Client: The target is a bacterial four helix bundle protein: MKSESVKELESKRERNKGYHKLILWQKAREFLKLVYKYSEKFPKSEEYVLKSQLRRAAISVVFNIVEGYRRSTTKEFIRFLNISGASLTEVEACIEIATDLGYFTLADYRLLEERRVEIEIILFFFEKSLRKKL

The starting nanobody, numbered sequentially like the target, is: EVQLVESGGGVVQPGGSLRLSCAASGFTLSNKVLYWYRQAAGIERELIASIFFTGSTTYVDSVKGRFTISRDNSENTMYLQMNSLRAEDTGLYYCAAGDILIIDPDLDYWGQGTLVTVSS

The two are predicted to dock like this:
């Protein structure tokens, strides 16, 4: 039989993870996995430069969705989603640079860019949906 | 009034092909996430393929490379092309359409199912 404190933690955990139902979160999380997979191709010289920068930008997309979800007002949620959007633009620049430098093939670039644009489109509609609540 | 209707099920031999259709009436598919599920006898309904409104697709490993989900927004219809069919593909196939922002199967539109039987 689970203790009372374990039951409380499980209930709190379930409430706090409502963002898992957001398609925006699901797509951003899967994109983050792709960024990690494809950036393994980067040479060691990029470990703390382009590789780090690309991964941090992709992490920021996900983290700001989650942070914004927890805000008490819809207006604040939208502000965090705008930060996620800015991070997607940084990702765009990073994958273009990686391709220009020959770290990504054109096929790699097309896959990553298609997924990035998909998140931008979902973000746009999600923000539009939230603004109807204002 | 609001319906999803599957068609194209039938009996086929192993290695054969079928194309399932899912036509919507009373609402438009173009702004939905579209799904195919299957249910074999004695097993829970499983998601096997999805196509997002952007065109990106996802498949479970057991059908990847053999099945292709597609949509035709002008006909308000989606399809499942099933190639290299196996006995374990036998089951009732359902289409579903869900919101592009929130995952909630209770709010999705569901078809009635179409039977696919793979036997010699």

Consultant: Every structure and effect on binding here is computed, not measured.

Client: Evaluate Thr57Ala + Ile100Pro + Leu101Phe: better binder, worse, or equivalent?

Consultant: Better, by prediction, so it becomes the parent. In CDR3, Phe101 keeps leucine's backbone hydrogen bond to target Ile23 and its packing against target Phe125 and Phe126, and also reaches Ser129. A ring plausibly suits this aromatic patch, though no edit is isolated. Pro100 only grazes target Ile23, and neither residue at 57 makes steady contact. Binder Phe53 and Ile103 lose some packing.

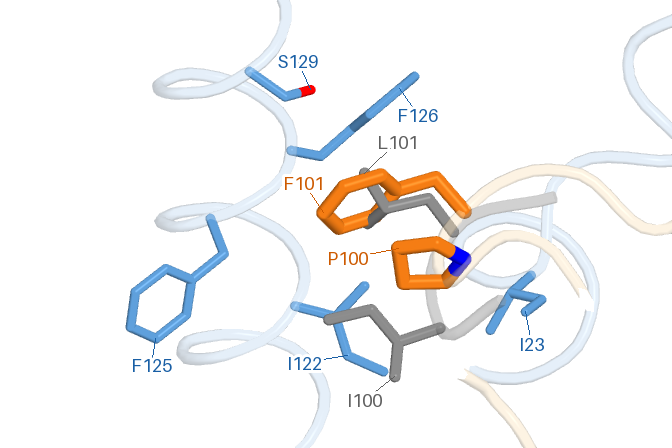
Leu101Phe and Ile100Pro, old side chains gray and new orange, with target Ile23, Phe125, Phe126 and Ser129 in blue. Here and below, any dashes link polar atoms that lie close in one sampled model; the text follows the consensus of the predictions, so the two can differ.

Client: Describe the change in predicted affinity from Thr28Ser + Asn31Gly + Thr58Asp.

Consultant: Predicted affinity rises, and this variant is the new parent. In CDR2, Thr58 has no lasting contact, whereas the negatively charged Asp58 forms a salt bridge with target Lys27. That is the likeliest cause, since both CDR1 positions stay off the target.

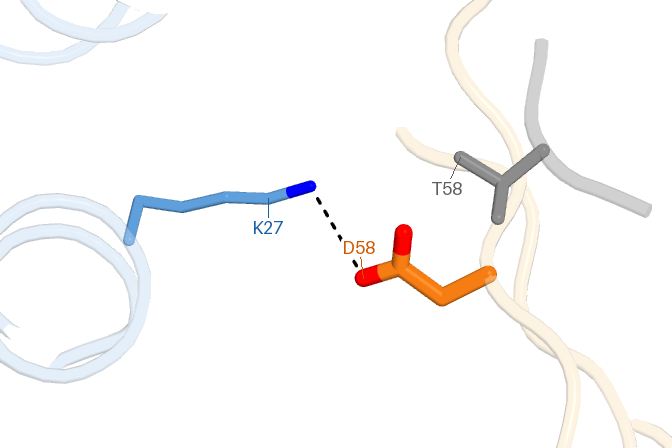
Thr58Asp with target Lys27.

Client: Does Ser56Lys + Asp58Gln + Ile103Asn improve affinity?

Consultant: No, predicted affinity is steady, and the parent stays. Gln58 gives up the salt bridge, and Lys56 trades serine's hydrogen bonds to target Lys27 and Glu118 for a bridge to target Glu114. Asn103 keeps isoleucine's contacts and adds a hydrogen bond to target Gln26, while binder Asp104 meets target Lys21. Gains and losses may cancel.

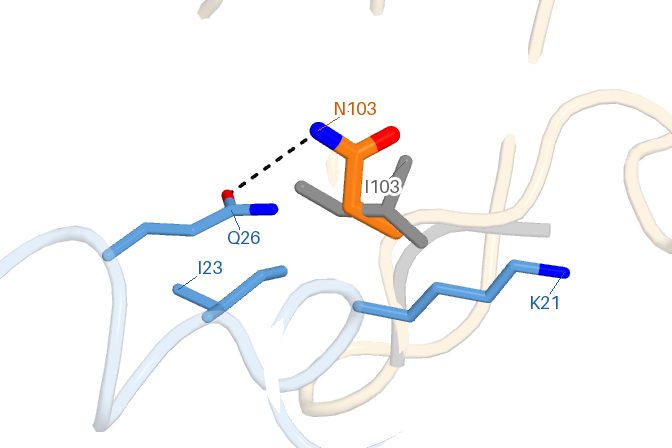
Ile103Asn with target Lys21, Ile23 and Gln26.

Client: Is Thr54Lys + Asp58Gln + Phe101Lys better, worse, or equivalent?

Consultant: A far worse binder is predicted, with no reliable placement on the target. The edits remove Thr54's hydrogen bond to target Glu118, Asp58's bridge and Phe101's ring. Lysines probably fit poorly beside the target's hydrophobic residues, but the effects cannot be separated.

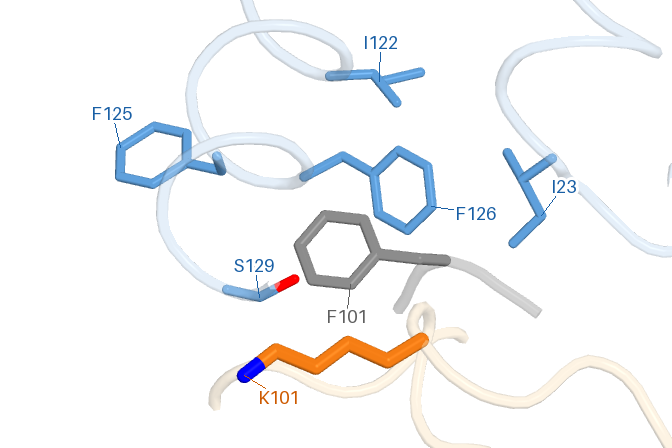
Phe101Lys, laid onto the parent's pose, with target Ile23, Phe125 and Phe126.

Client: How does predicted affinity change with Ser56Tyr + Asp99Leu + Pro100Asn?

Consultant: It falls sharply, and the binding geometry is uncertain. Tyrosine may be too bulky where the small Ser56 bonds to target Lys27 and Glu118. Binder Asp99 and Pro100 only brush target Ile23, but replacing them could reshape CDR3.

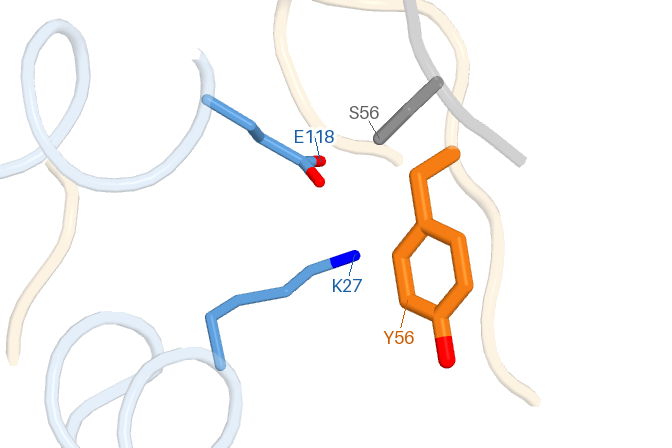
Ser56Tyr with target Lys27 and Glu118.

Client: Does Asp99Ala alone improve affinity?

Consultant: No, predicted affinity drops steeply, and no trustworthy complex emerges. Asp99's faint contact with target Ile23 does not explain this. It may instead support the loop's conformation.

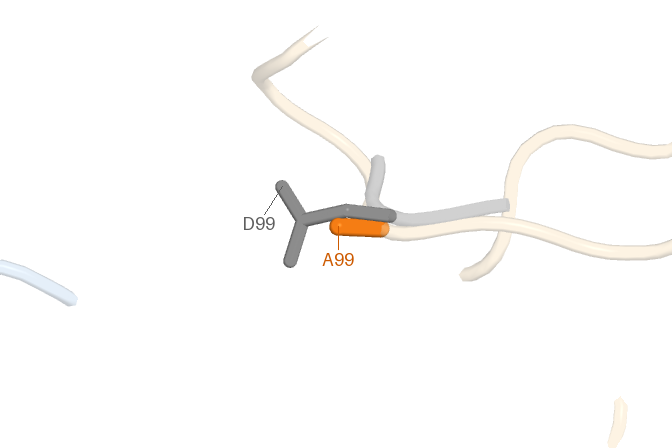
Asp99Ala, with no target residue near enough to draw.

Client: Evaluate Tyr35Trp + Asp58Gly + Ile103Val against the parent.

Consultant: A worse binder, as modelled. Gly58 loses the bridge to target Lys27, and Trp35 loses tyrosine's light touch on target Ile23. Val103 preserves both the backbone bond to target Lys21 and the packing against Ile23, so the missing bridge is the main suspect.

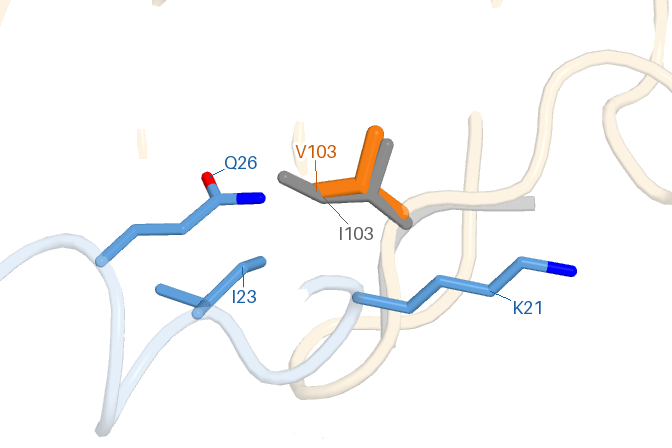
Ile103Val with target Lys21, Ile23 and Gln26.

Client: Describe the predicted effect of Phe101Ser.

Consultant: Predicted affinity falls a long way, and the binder cannot be placed with confidence. Small, polar serine cannot cover target Phe125 and Phe126 as the ring does, which suggests that the backbone bond at this position needs side-chain packing to support it.

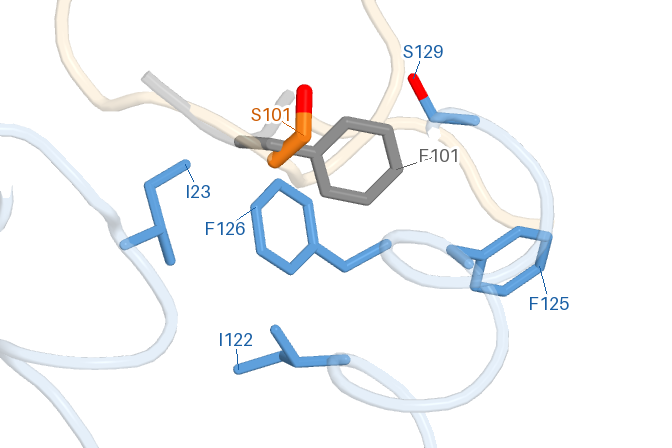
Phe101Ser with target Ile23, Phe125, Phe126 and Ser129.

Client: Tell me whether Asp58Asn + Pro100Ile + Phe101Leu improves affinity.

Consultant: No, expected affinity drops greatly, with no dependable bound structure. Neutral asparagine cannot form a salt bridge with target Lys27, and CDR3 reverts to its starting sequence, losing the rigid proline and the aromatic ring. Any of these could contribute.

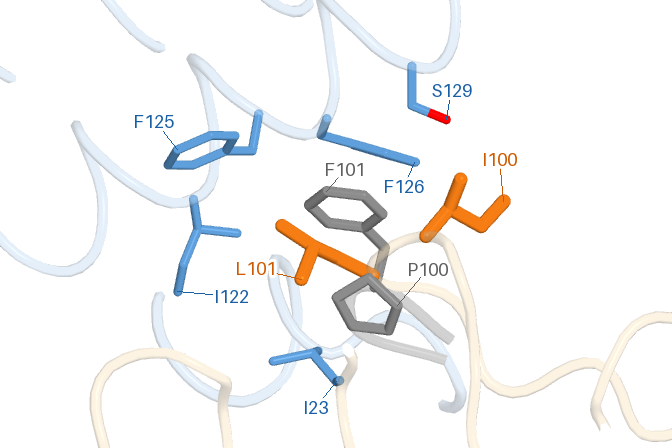
Phe101Leu and Pro100Ile with target Ile23, Phe125 and Phe126.

Client: And Asp58Thr + Pro100Ile + Phe101Leu: better, worse, or equivalent?

Consultant: Far worse in the prediction, again without a settled pose. The bridge and the ring are both gone. Still, the starting design forms a modelled interface with these same three residues, so lost contacts do not fully explain the result.

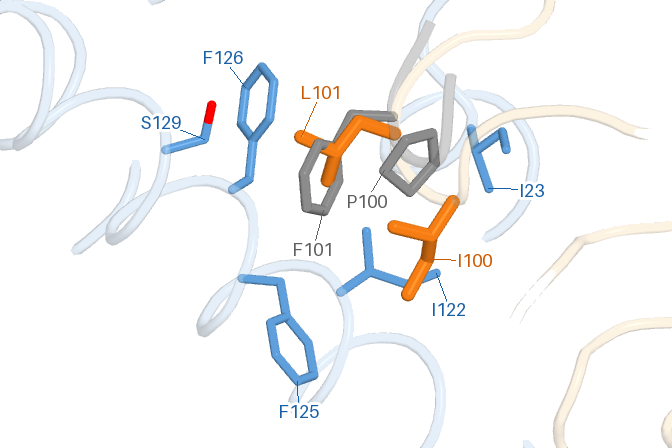
Phe101Leu and Pro100Ile beside target Ile23, Ile122, Phe125 and Phe126.

Client: What happens to predicted affinity with Val33Ser + Asp99Ser + Ile102Leu?

Consultant: It falls. Ser33 and Ser99 skim target Ile23 as their predecessors do, and Leu102 lies more fully against target Lys21 and Leu22 than isoleucine does, so the contacts do not account for the decline. Given Asp99Ala, losing the aspartate is a plausible cause, though the penalty is smaller here.

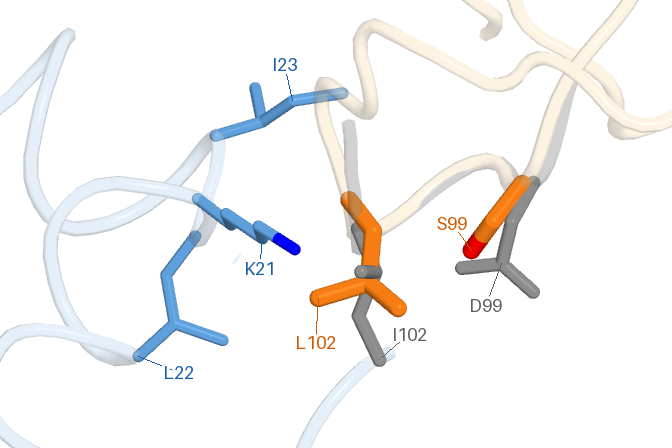
Ile102Leu and Asp99Ser with target Lys21, Leu22 and Ile23.

Client: Does Thr54Lys by itself improve affinity?

Consultant: No, computed affinity drops heavily. Thr54 hydrogen-bonds to target Glu118 and nestles against Ile121 and Ile122. Lysine might seem a natural partner for the glutamate, but it lies against target Phe125 instead. Binder Phe52 loses its packing and Ser56 its hydrogen bond with target Lys27, suggesting that the long side chain displaces CDR2.

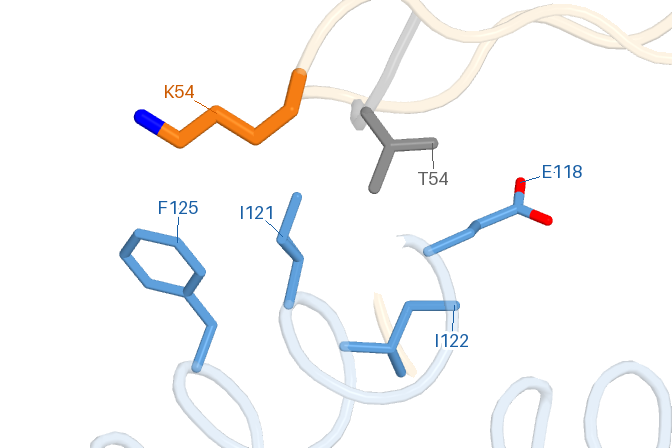
Thr54Lys with target Glu118, Ile121, Ile122 and Phe125.

Client: Evaluate Pro100Met: better, worse, or equivalent?

Consultant: A much worse binder is expected. Where proline just grazes target Ile23, methionine reaches target Phe125. However, binder Phe53 loses that same partner, and Ser56 loses its bond to target Lys27. Methionine may compete with Phe53 for space, or the loop may need proline's stiffness.

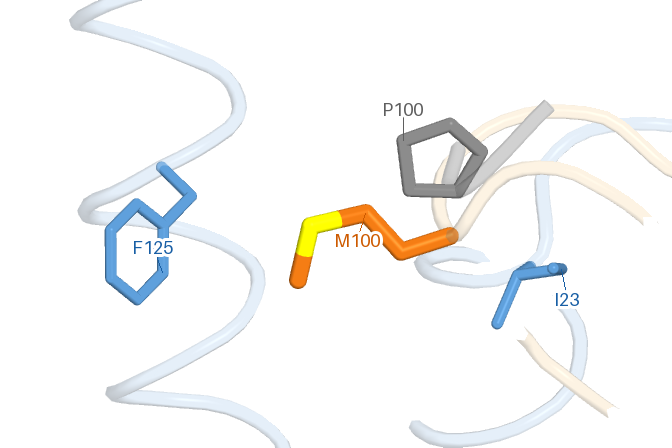
Pro100Met with target Ile23 and Phe125.

Client: Describe the change from Tyr35Phe + Phe52Arg + Phe101His.

Consultant: Predicted affinity falls severely, leaving no credible docked arrangement. Binder Phe52 rests against target Ile23 and Lys27, where arginine would bring like charges together. Histidine offers the target's aromatic patch a smaller, more polar ring, while Tyr35 has little contact to lose. The share of each edit is unknown.

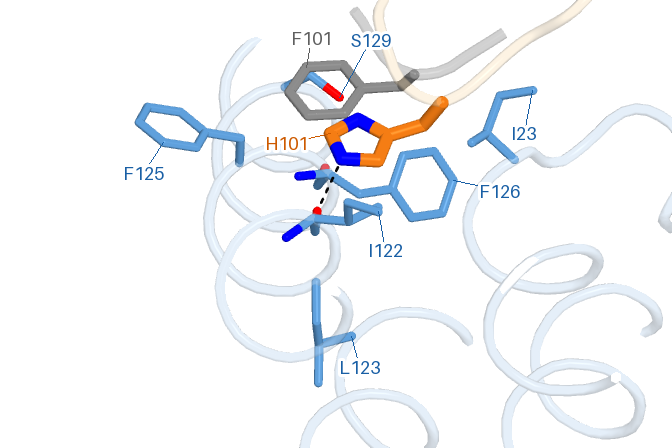
Phe101His with target Ile23, Phe125, Phe126 and Ser129.

Client: Does Asp58Ser improve affinity?

Consultant: No, modelled affinity drops. Serine makes no steady contact, so the bridge to target Lys27 disappears, along with binder Ser56's bond to that lysine. This single edit supports the inference that Asp58 helps hold the lysine in place.

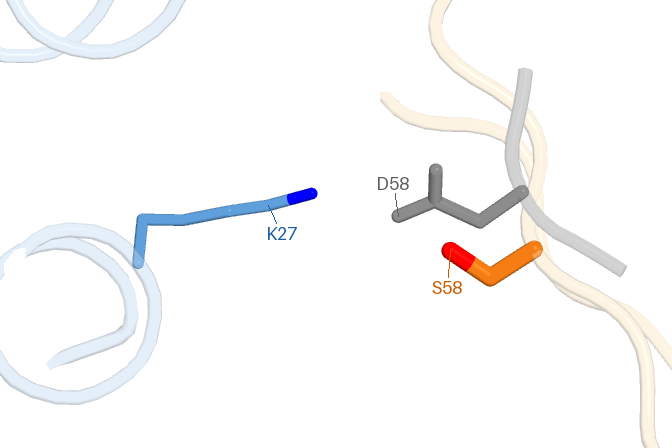
Asp58Ser with target Lys27.

Client: Is Asp108Phe better, worse, or equivalent?

Consultant: A better binder is predicted, and the edit is kept. Neither residue at this CDR3 position has steady target contact, but binder Asp104 now settles against target Lys21. The benefit seems indirect, perhaps through loop shape.

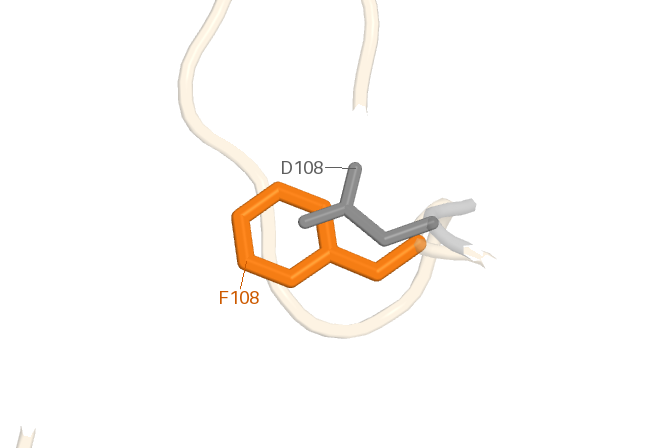
Asp108Phe, with no target residue within drawing distance.

Client: Which design is best overall?

Consultant: That variant, which is predicted to bind far better than the start and has a confidently modelled interface. It carries Thr28Ser + Asn31Gly + Thr57Ala + Thr58Asp + Ile100Pro + Leu101Phe + Asp108Phe.

Its sequence is: EVQLVESGGGVVQPGGSLRLSCAASGFSLSGKVLYWYRQAAGIERELIASIFFTGSADYVDSVKGRFTISRDNSENTMYLQMNSLRAEDTGLYYCAAGDPFIIDPDLFYWGQGTLVTVSS

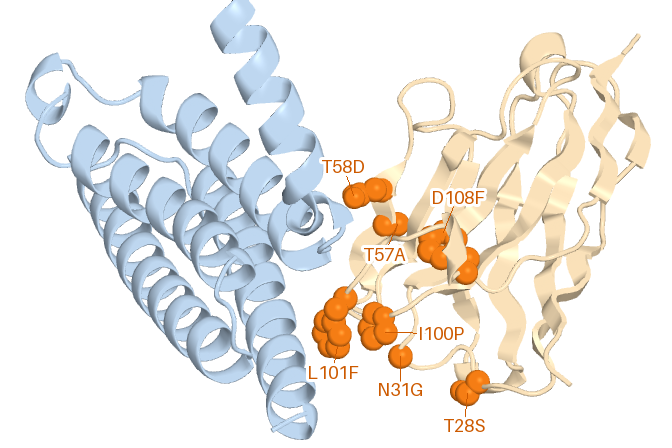
The whole final complex, target pale blue and binder pale orange, with side chains that differ from the start as orange spheres.

Client: What does this target want from a binder?

Consultant: The predictions favor hydrophobic cover for target Ile23, Ile122, Phe125 and Phe126, supplied by binder Phe52, Phe53 and Phe101 with help from Val33. Alongside, they favor small hydroxyl side chains at binder 54 and 56 for target Glu118, and aspartates at 58 and 104 to bridge target Lys27 and Lys21. Binder 101 and 103 add backbone bonds to target Ile23 and Lys21, and the bond from 103 survives with valine or asparagine.

They also favor Asp99, Pro100 and Phe108 in CDR3, despite little or no direct contact. They argue against lysine at 54, methionine at 100, small or polar residues at 101, replacing Asp99, and removing the charge at 58 without compensating contacts.